Scientist: The target is a DUF7718 domain-containing protein from a Euryarchaeota archaeon.

Target sequence: MEEAERQTVWLRKTERVDSLRIIRDGRVRFYSYTYRVKDRGRWKPVVRWDNYDSQPHVDKYDENGGLIEQRPAMAKELKEVVHLATIFRRNLMAMDLAEL

Starting nanobody, numbered sequentially: QVQLQESGGGLVMTGGSLRLSCAVSGRYTRLDAMAWFRQAPGKEREFVSGMDLFDGSTYSADSVKDRFTISRDKTKNTVYLQMNSLKPEDTAVYYCAAVHVVDWDTLFREDGFDYWGQGTQVTVSS

Predicted structure:
Amino acid sequence: MEEAERQTVWLRKTERVDSLRIIRDGRVRFYSYTYRVKDRGRWKPVVRWDNYDSQPHVDKYDENGGLIEQRPAMAKELKEVVHLATIFRRNLMAMDLAEL
Amino acid sequence: QVQLQESGGGLVMTGGSLRLSCAVSGRYTRLDAMAWFRQAPGKEREFVSGMDLFDGSTYSADSVKDRFTISRDKTKNTVYLQMNSLKPEDTAVYYCAAVHVVDWDTLFREDGFDYWGQGTQVTVSS
């Protein structure tokens, strides 16, 4: 049985991690975890970790929502992504994707 | 980056059908959502129908949900809008829109999409 699960983890009023997972047979088959910041009244993605369309990878976005970099990465759990977002916050935009 | 190209517009009689296509090309074409919007002369652009490309869920405006169906062909990287039982009030320029990372707070709103096609004209005559 396959189920979609959506969740938002609030870090503060202007920062959050959005989670989408597809659960199959009791385990996460596909995931998408997006760190978002509120900028000028809009929620903008900064970095996303997911495995939906290929091998696990991490993606970086510009201020206009464009995908500017994508790199293979180790699979992650939501708690790891929340931890990274908590520590680095808005600095994730400036980080080299190899460090994530 | 991502480029969207609409096709399939034209002139059709009331009660007729049309199928619009939106082809996706360019670099980094993974998208979370795609949608159709339309704009009649003198009116604001409005949501018509959309699809969450992650789980396949579809959504349509109340005014069209019994008549229009959004679908996709994963192998062709293309999204379609099947429009049946067309009415003169459906006359508009139809735009394909897409976004890499969907935001639940802006789903089906114009500001929730980052890429736009140039539009295709649909004209429904009496």

All structures and outcomes here are computed predictions, with nothing measured in a lab.

The first step puts leucine in place of the binder's Arg30, tyrosine in place of His100 and glutamate in place of Asp114. What happens?

Colleague: Predicted binding is greatly reduced. Arg30, in CDR1, forms salt bridges with the target's Asp50 and Asp53, while His100, in CDR3, lies against its Tyr61, Gly66 and Leu67. The variant has no reliable pose. Leucine cannot pair with acids, but any of the three mutations could contribute.

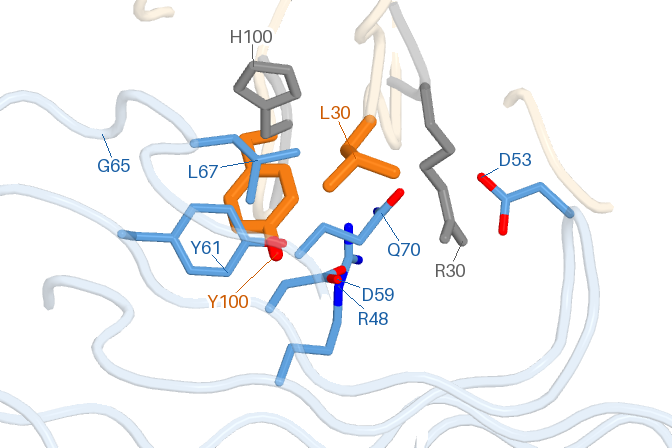
Leu30 and Tyr100 overlaid on the parent's pose near target Arg48, Asp53 and Tyr61, with old side chains gray, new ones orange and target residues blue. In every panel, a dashed line is a polar contact in that particular model; the discussion ignores those that don't recur across predictions.

Scientist: What about tryptophan in place of Tyr28?

Colleague: It ranks lower. This CDR1 tyrosine rests on the target's Leu67. Tryptophan could plausibly do likewise, but its placement is uncertain, and the contacts offer no explanation.

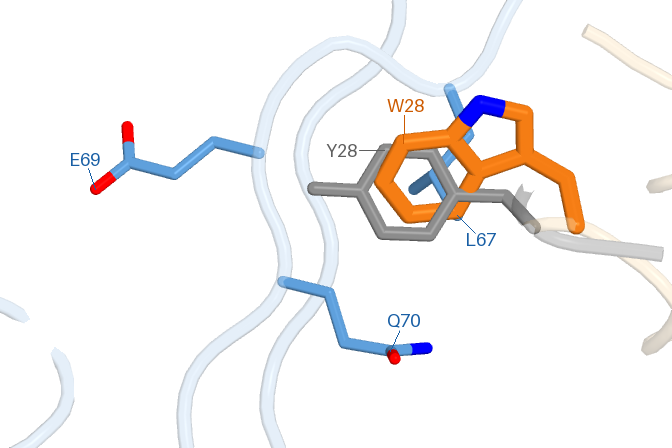
Tryptophan at 28 near target Leu67 and Gln70.

Scientist: And phenylalanine in place of Asp32, leucine in place of Asp111 and tyrosine in place of Asp114?

Colleague: The modelled interaction gets much weaker, with no dependable pose. Asp32 in CDR1 pairs with the target's Arg48, and Asp111 in CDR3 touches its Arg42. Removing three acids probably suits this arginine-rich surface poorly.

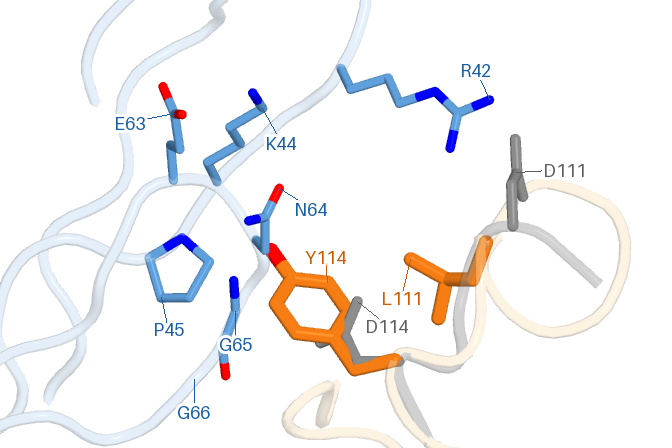
Tyr114 and Leu111 overlaid on the parent's pose near target Arg42 and Asn64.

Scientist: How does arginine in place of His100 fare?

Colleague: It is predicted to be harmful. Besides its packing, histidine makes a backbone hydrogen bond with the target's Arg48. A long, positive side chain may be unwelcome there, though the pose is too uncertain to tell.

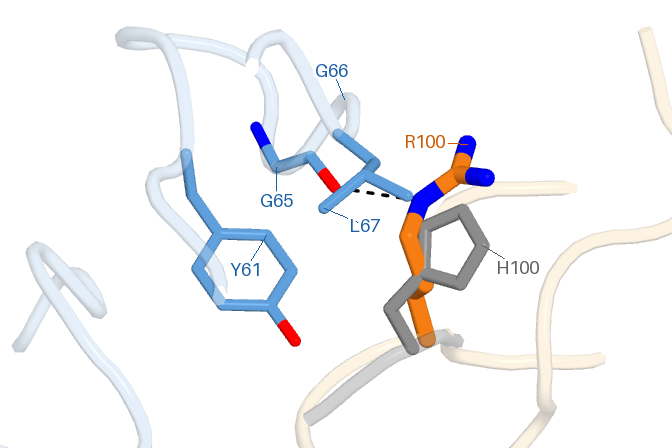
Arginine at 100 near target Tyr61, Gly66 and Leu67.

Scientist: Next come isoleucine in place of Leu53, tryptophan in place of Asp103 and serine in place of Asp105.

Colleague: Predicted affinity is far lower, and the binder cannot be placed reliably. Leu53 in CDR2 only grazes the target's Tyr52, but both CDR3 aspartates pair with its Arg16. Losing those charges is a plausible cause.

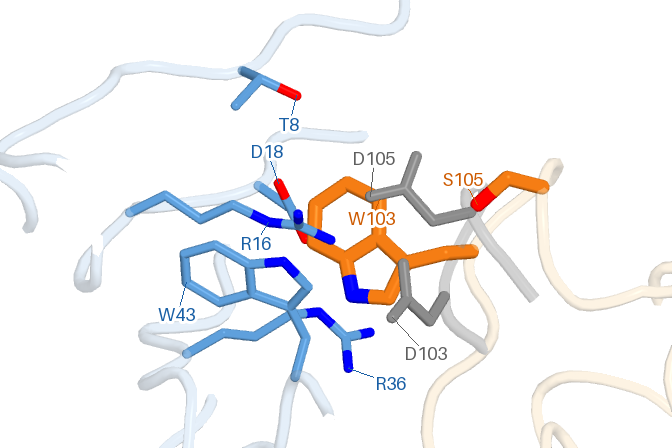
Trp103 and Ser105 overlaid on the parent's pose near target Arg16, Asp18 and Arg36.

Scientist: Take glycine in place of Tyr28, tyrosine in place of Leu53 and lysine in place of Asp114.

Colleague: That ranks far lower, without a trustworthy pose. Glycine removes the ring resting on the target's Leu67, and lysine reverses a charge near its Asn64 and Gly65. The effects cannot be separated.

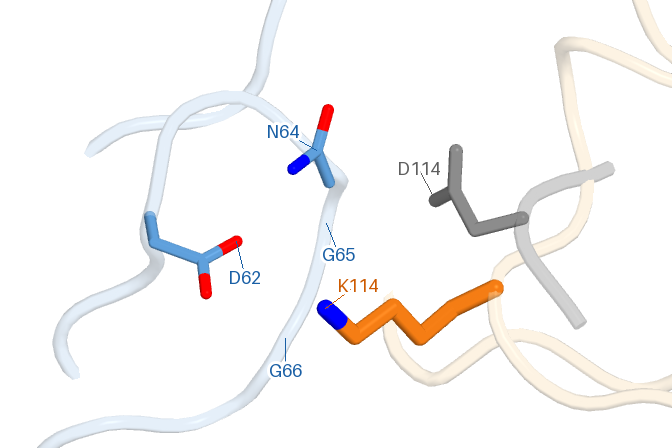
Lysine at 114 near target Asp62, Asn64 and Gly65.

Scientist: What of isoleucine in place of Tyr28, serine in place of Phe54 and leucine in place of Trp104?

Colleague: Together they are predicted to be very harmful. Three aromatic rings go, including Phe54 in CDR2, which covers the target's Leu20, Ile22 and Tyr52, and Trp104, which lies against its Arg6. No clear pose emerges, but serine seems too small and polar for that hydrophobic patch.

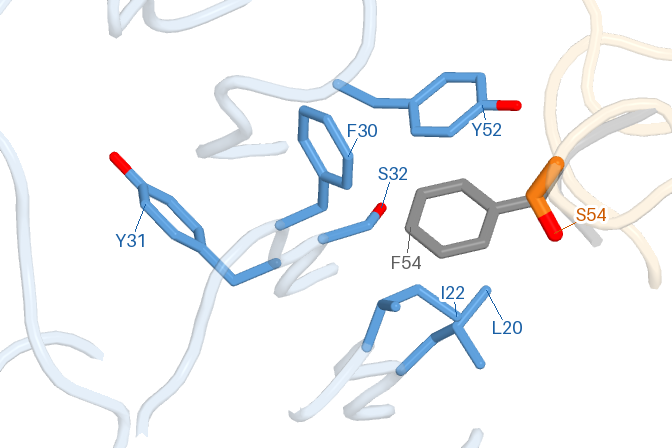
Serine at 54 overlaid on the parent's pose near target Leu20, Ile22 and Tyr52.

Scientist: And tryptophan in place of Val101?

Colleague: Predicted binding is sharply reduced. This CDR3 valine nestles against the target's Pro45 and Tyr61. The variant finds no convincing pose, suggesting too little room for a large ring.

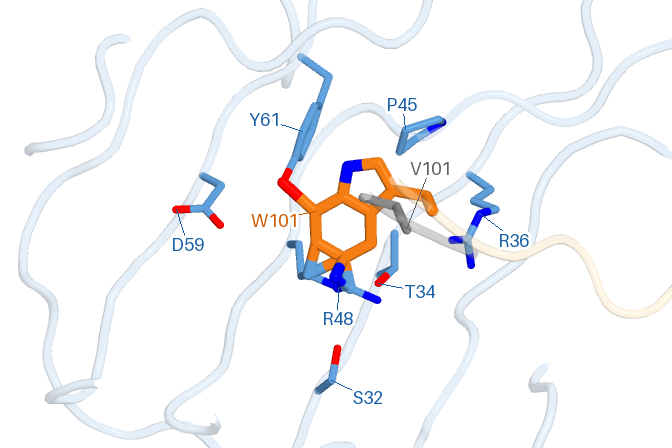
Tryptophan at 101 near target Pro45, Arg48 and Tyr61.

Scientist: Now tryptophan in place of Tyr28, lysine in place of Arg30 and tryptophan in place of Leu53.

Colleague: The modelled interaction gets stronger, and this becomes the parent. Lys30 keeps the salt bridges to the target's Asp50 and Asp53, adds one to Asp59 and hydrogen-bonds to His57. Trp28 reaches the target's Ile68 as well as Leu67, and Trp53 makes a backbone hydrogen bond with its Tyr52. Since Trp28 alone ranks lower, the gain seems to need one or both companions.

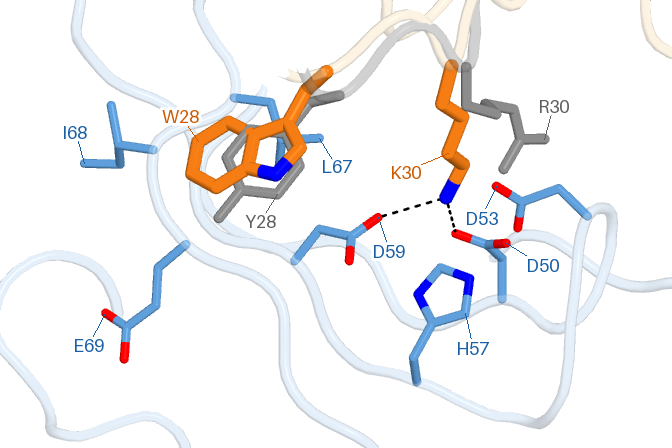
Lys30 and Trp28 near target Asp50, Asp59 and Leu67.

Scientist: What does alanine in place of Asp32 do?

Colleague: Predicted affinity is much lower, and the pose becomes unreliable. Alanine cannot form the salt bridge to the target's Arg48. With just one mutation, this is good evidence that the aspartate matters.

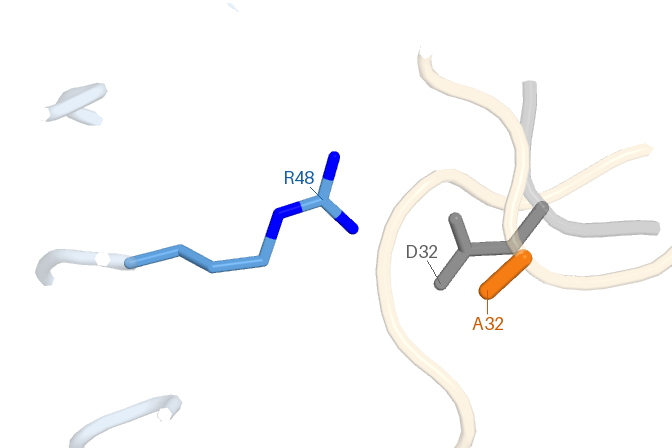
Alanine at 32 near target Arg48.

Scientist: And arginine in place of Leu107?

Colleague: It is predicted to be helpful and is carried forward. Neither residue touches the target consistently from this CDR3 position, and the binder's Trp28 loses contact with the target's Ile68. The contacts don't explain the gain.

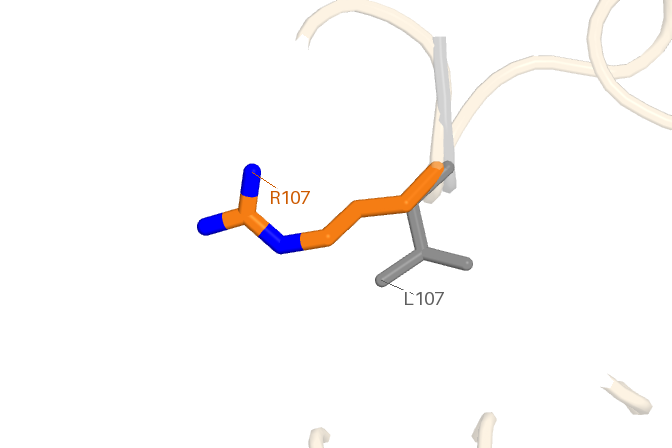
Arginine at 107, with no target residue close enough to draw.

Scientist: Consider glycine in place of Trp28, glutamate in place of Asp32 and phenylalanine in place of Tyr59.

Colleague: The design ranks far lower and has no settled pose. Glycine gives up packing on the target's Leu67 and Gln70, while glutamate lengthens the acid paired with its Arg48. Either could matter, as could position 59, although Tyr59 makes no lasting contact.

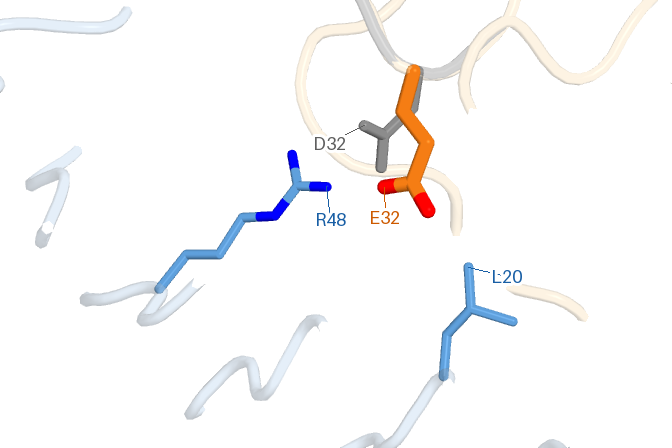
Glutamate at 32 near target Leu20 and Arg48.

Scientist: How about glutamate in place of Lys30, tyrosine in place of Asp111 and threonine in place of Tyr115?

Colleague: Predicted binding is heavily reduced, with no credible pose. Lys30 pairs with the target's Asp50 and Asp59, which would probably repel glutamate. The CDR3 mutations may contribute too, since Asp111 has a backbone hydrogen bond with the target's Arg42 and Tyr115 brushes its Gly65 to Leu67.

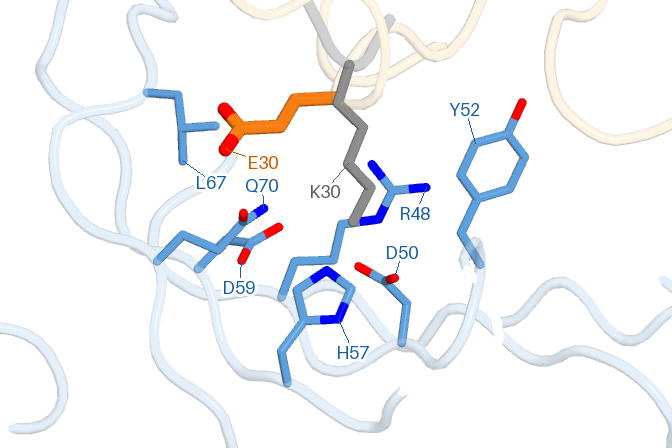
Glutamate at 30 overlaid on the parent's pose near target Asp50, His57 and Asp59.

Scientist: And tyrosine in place of Phe54?

Colleague: Predicted binding is essentially unchanged, so the parent stays. The ring still covers the target's Leu20, Ile22, Phe30 and Tyr52, and now touches Ser32. The patch apparently accepts a hydroxyl without rewarding it.

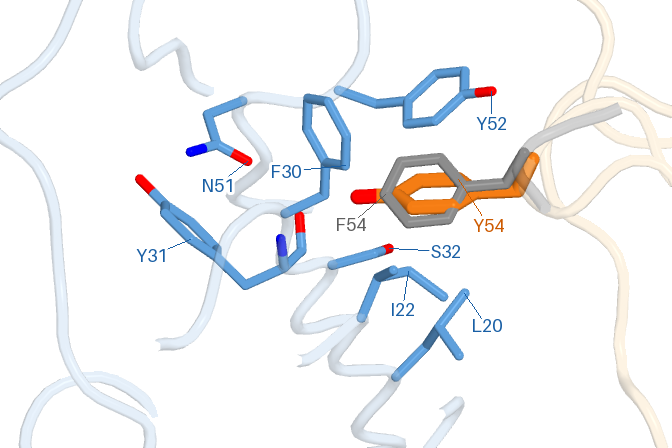
Tyrosine at 54 near target Ile22, Ser32 and Tyr52.

Scientist: Next are isoleucine in place of Val102, asparagine in place of Asp111 and serine in place of Asp114.

Colleague: The modelled interaction gets far weaker, and placement is uncertain. Val102 makes a backbone hydrogen bond with the target's Arg36. In this parent both aspartates engage its Arg42, Asp114 through a salt bridge, so neutralizing them may be costly.

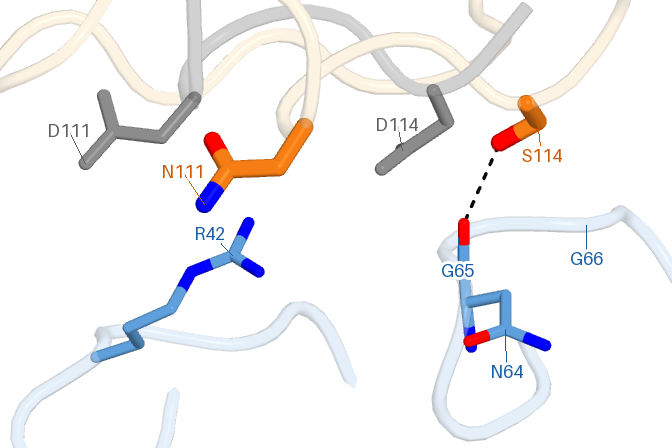
Ser114 and Asn111 near target Arg42 and Asn64.

Scientist: What about asparagine in place of Asp32, glutamate in place of Asp52 and serine in place of Asp114?

Colleague: Predicted affinity is far lower. Glu52 in CDR2 keeps the salt bridge to the target's Arg6, but Asn32 only hydrogen-bonds to its Arg48, and Ser114 trades its Arg42 for the backbone of Asn64. Contacts gained by the binder's Trp104 and Asp105 don't compensate. Neutral hydrogen bonds seem poor substitutes for these charge pairs.

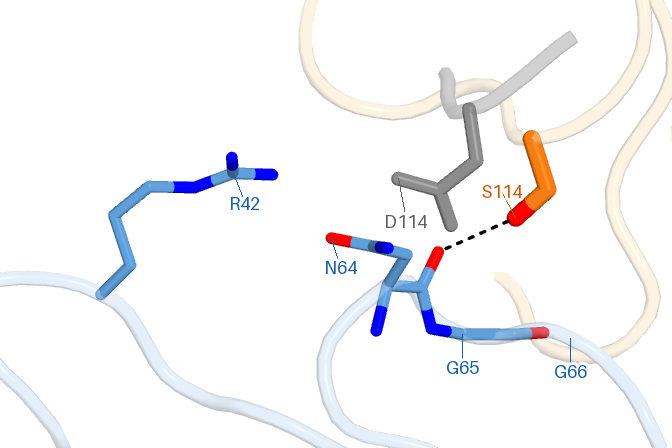
Serine at 114 near target Arg42 and Asn64.

Scientist: Then isoleucine in place of Thr29, glutamine in place of Val102 and serine in place of Arg109?

Colleague: Predicted binding is improved, making this the parent. Gln102 retains the backbone hydrogen bond with the target's Arg36, and positions 29 and 109 make no persistent contact before or after. Shedding a positive charge might suit this surface, but the contacts reveal no cause.

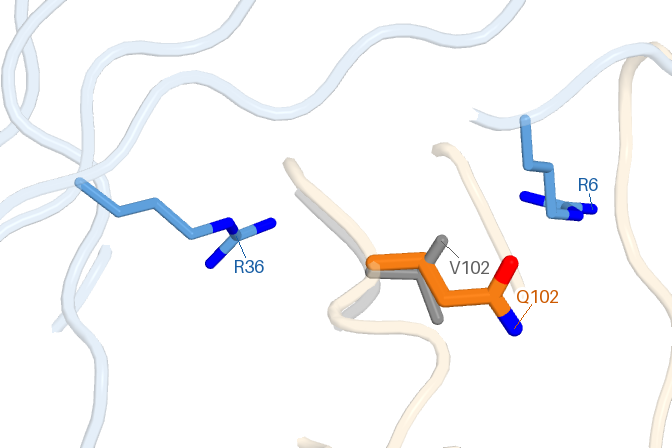
Glutamine at 102 near target Arg6 and Arg36.

Scientist: And valine in place of Gln102, glutamate in place of Phe108 and asparagine in place of Asp114?

Colleague: That ranks lower. Valine keeps the bond to the target's Arg36, and position 108 stays off the interface. Asp114 only skims the target in this parent, whereas asparagine hydrogen-bonds to its Asn64 backbone. The binder's Lys30 loses contact with the target's Leu67, but no single mutation can be blamed.

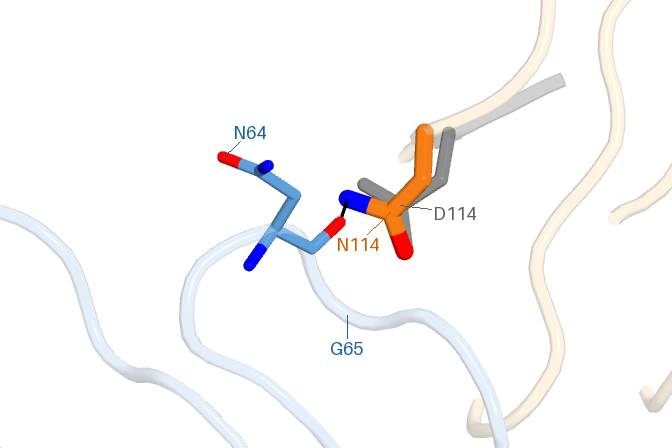
Asparagine at 114 near target Asn64 and Gly65.

Scientist: What about tryptophan in place of Asp55, tryptophan in place of Asp103 and tyrosine in place of Trp104?

Colleague: The combination is predicted to be very harmful. Trp55 spreads over the target's Leu20, Ile22, Phe30 and Tyr52, Trp103 lies against its Arg16 and Asp18, and Tyr104 still meets its Arg6. However, the aspartates' salt bridges to Arg6 and Arg16 vanish, and extra packing apparently cannot replace them.

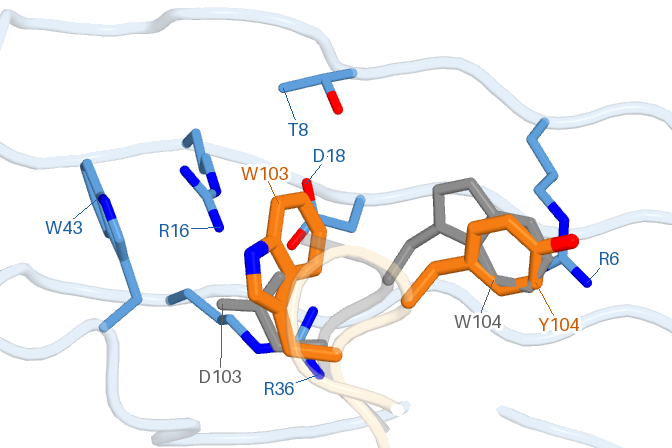
Trp103 and Tyr104 near target Arg6, Arg16 and Asp18.

Scientist: Which design is best overall?

Colleague: The current parent, carrying Trp28, Ile29, Lys30, Trp53, Gln102, Arg107 and Ser109. It ranks far higher than the start, though its predicted interface is only moderately confident.

Final sequence: QVQLQESGGGLVMTGGSLRLSCAVSGRWIKLDAMAWFRQAPGKEREFVSGMDWFDGSTYSADSVKDRFTISRDKTKNTVYLQMNSLKPEDTAVYYCAAVHVQDWDTRFSEDGFDYWGQGTQVTVSS

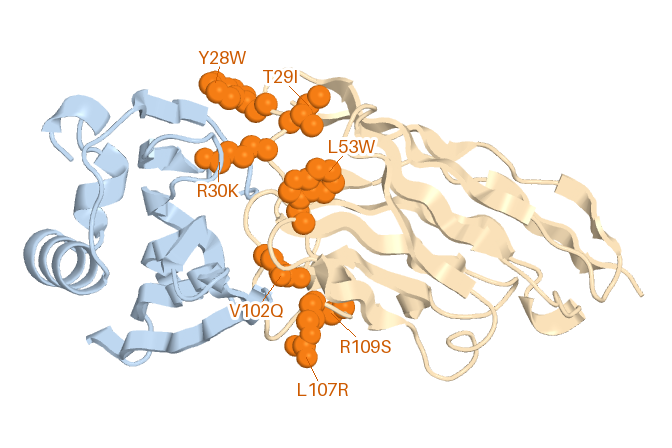
The final complex, with the target pale blue, the binder pale orange and mutated side chains as orange spheres.

Scientist: What does this target want from a binder?

Colleague: The predictions favor acids facing its arginines: binder Asp32 at Arg48, Asp52 and Asp55 at Arg6, and Asp103 at Arg16, with Asp32 the best supported. They also favor a positive residue at binder position 30, facing the target's Asp50 and Asp59.

For packing, they favor phenylalanine or tyrosine at binder position 54 over the target's Ile22 and Tyr52, a compact valine at 101 against its Pro45 and Tyr61, and histidine at 100 beside its Leu67. Binder Trp28 and Trp104 cover the target's Leu67 and Arg6, though Trp28 improves the ranking only in combination.

They disfavor tryptophan at 101, arginine at 100 and trading salt bridges for bulk or neutral hydrogen bonds. Every variant replacing Asp114 also ranks lower, though always alongside other mutations.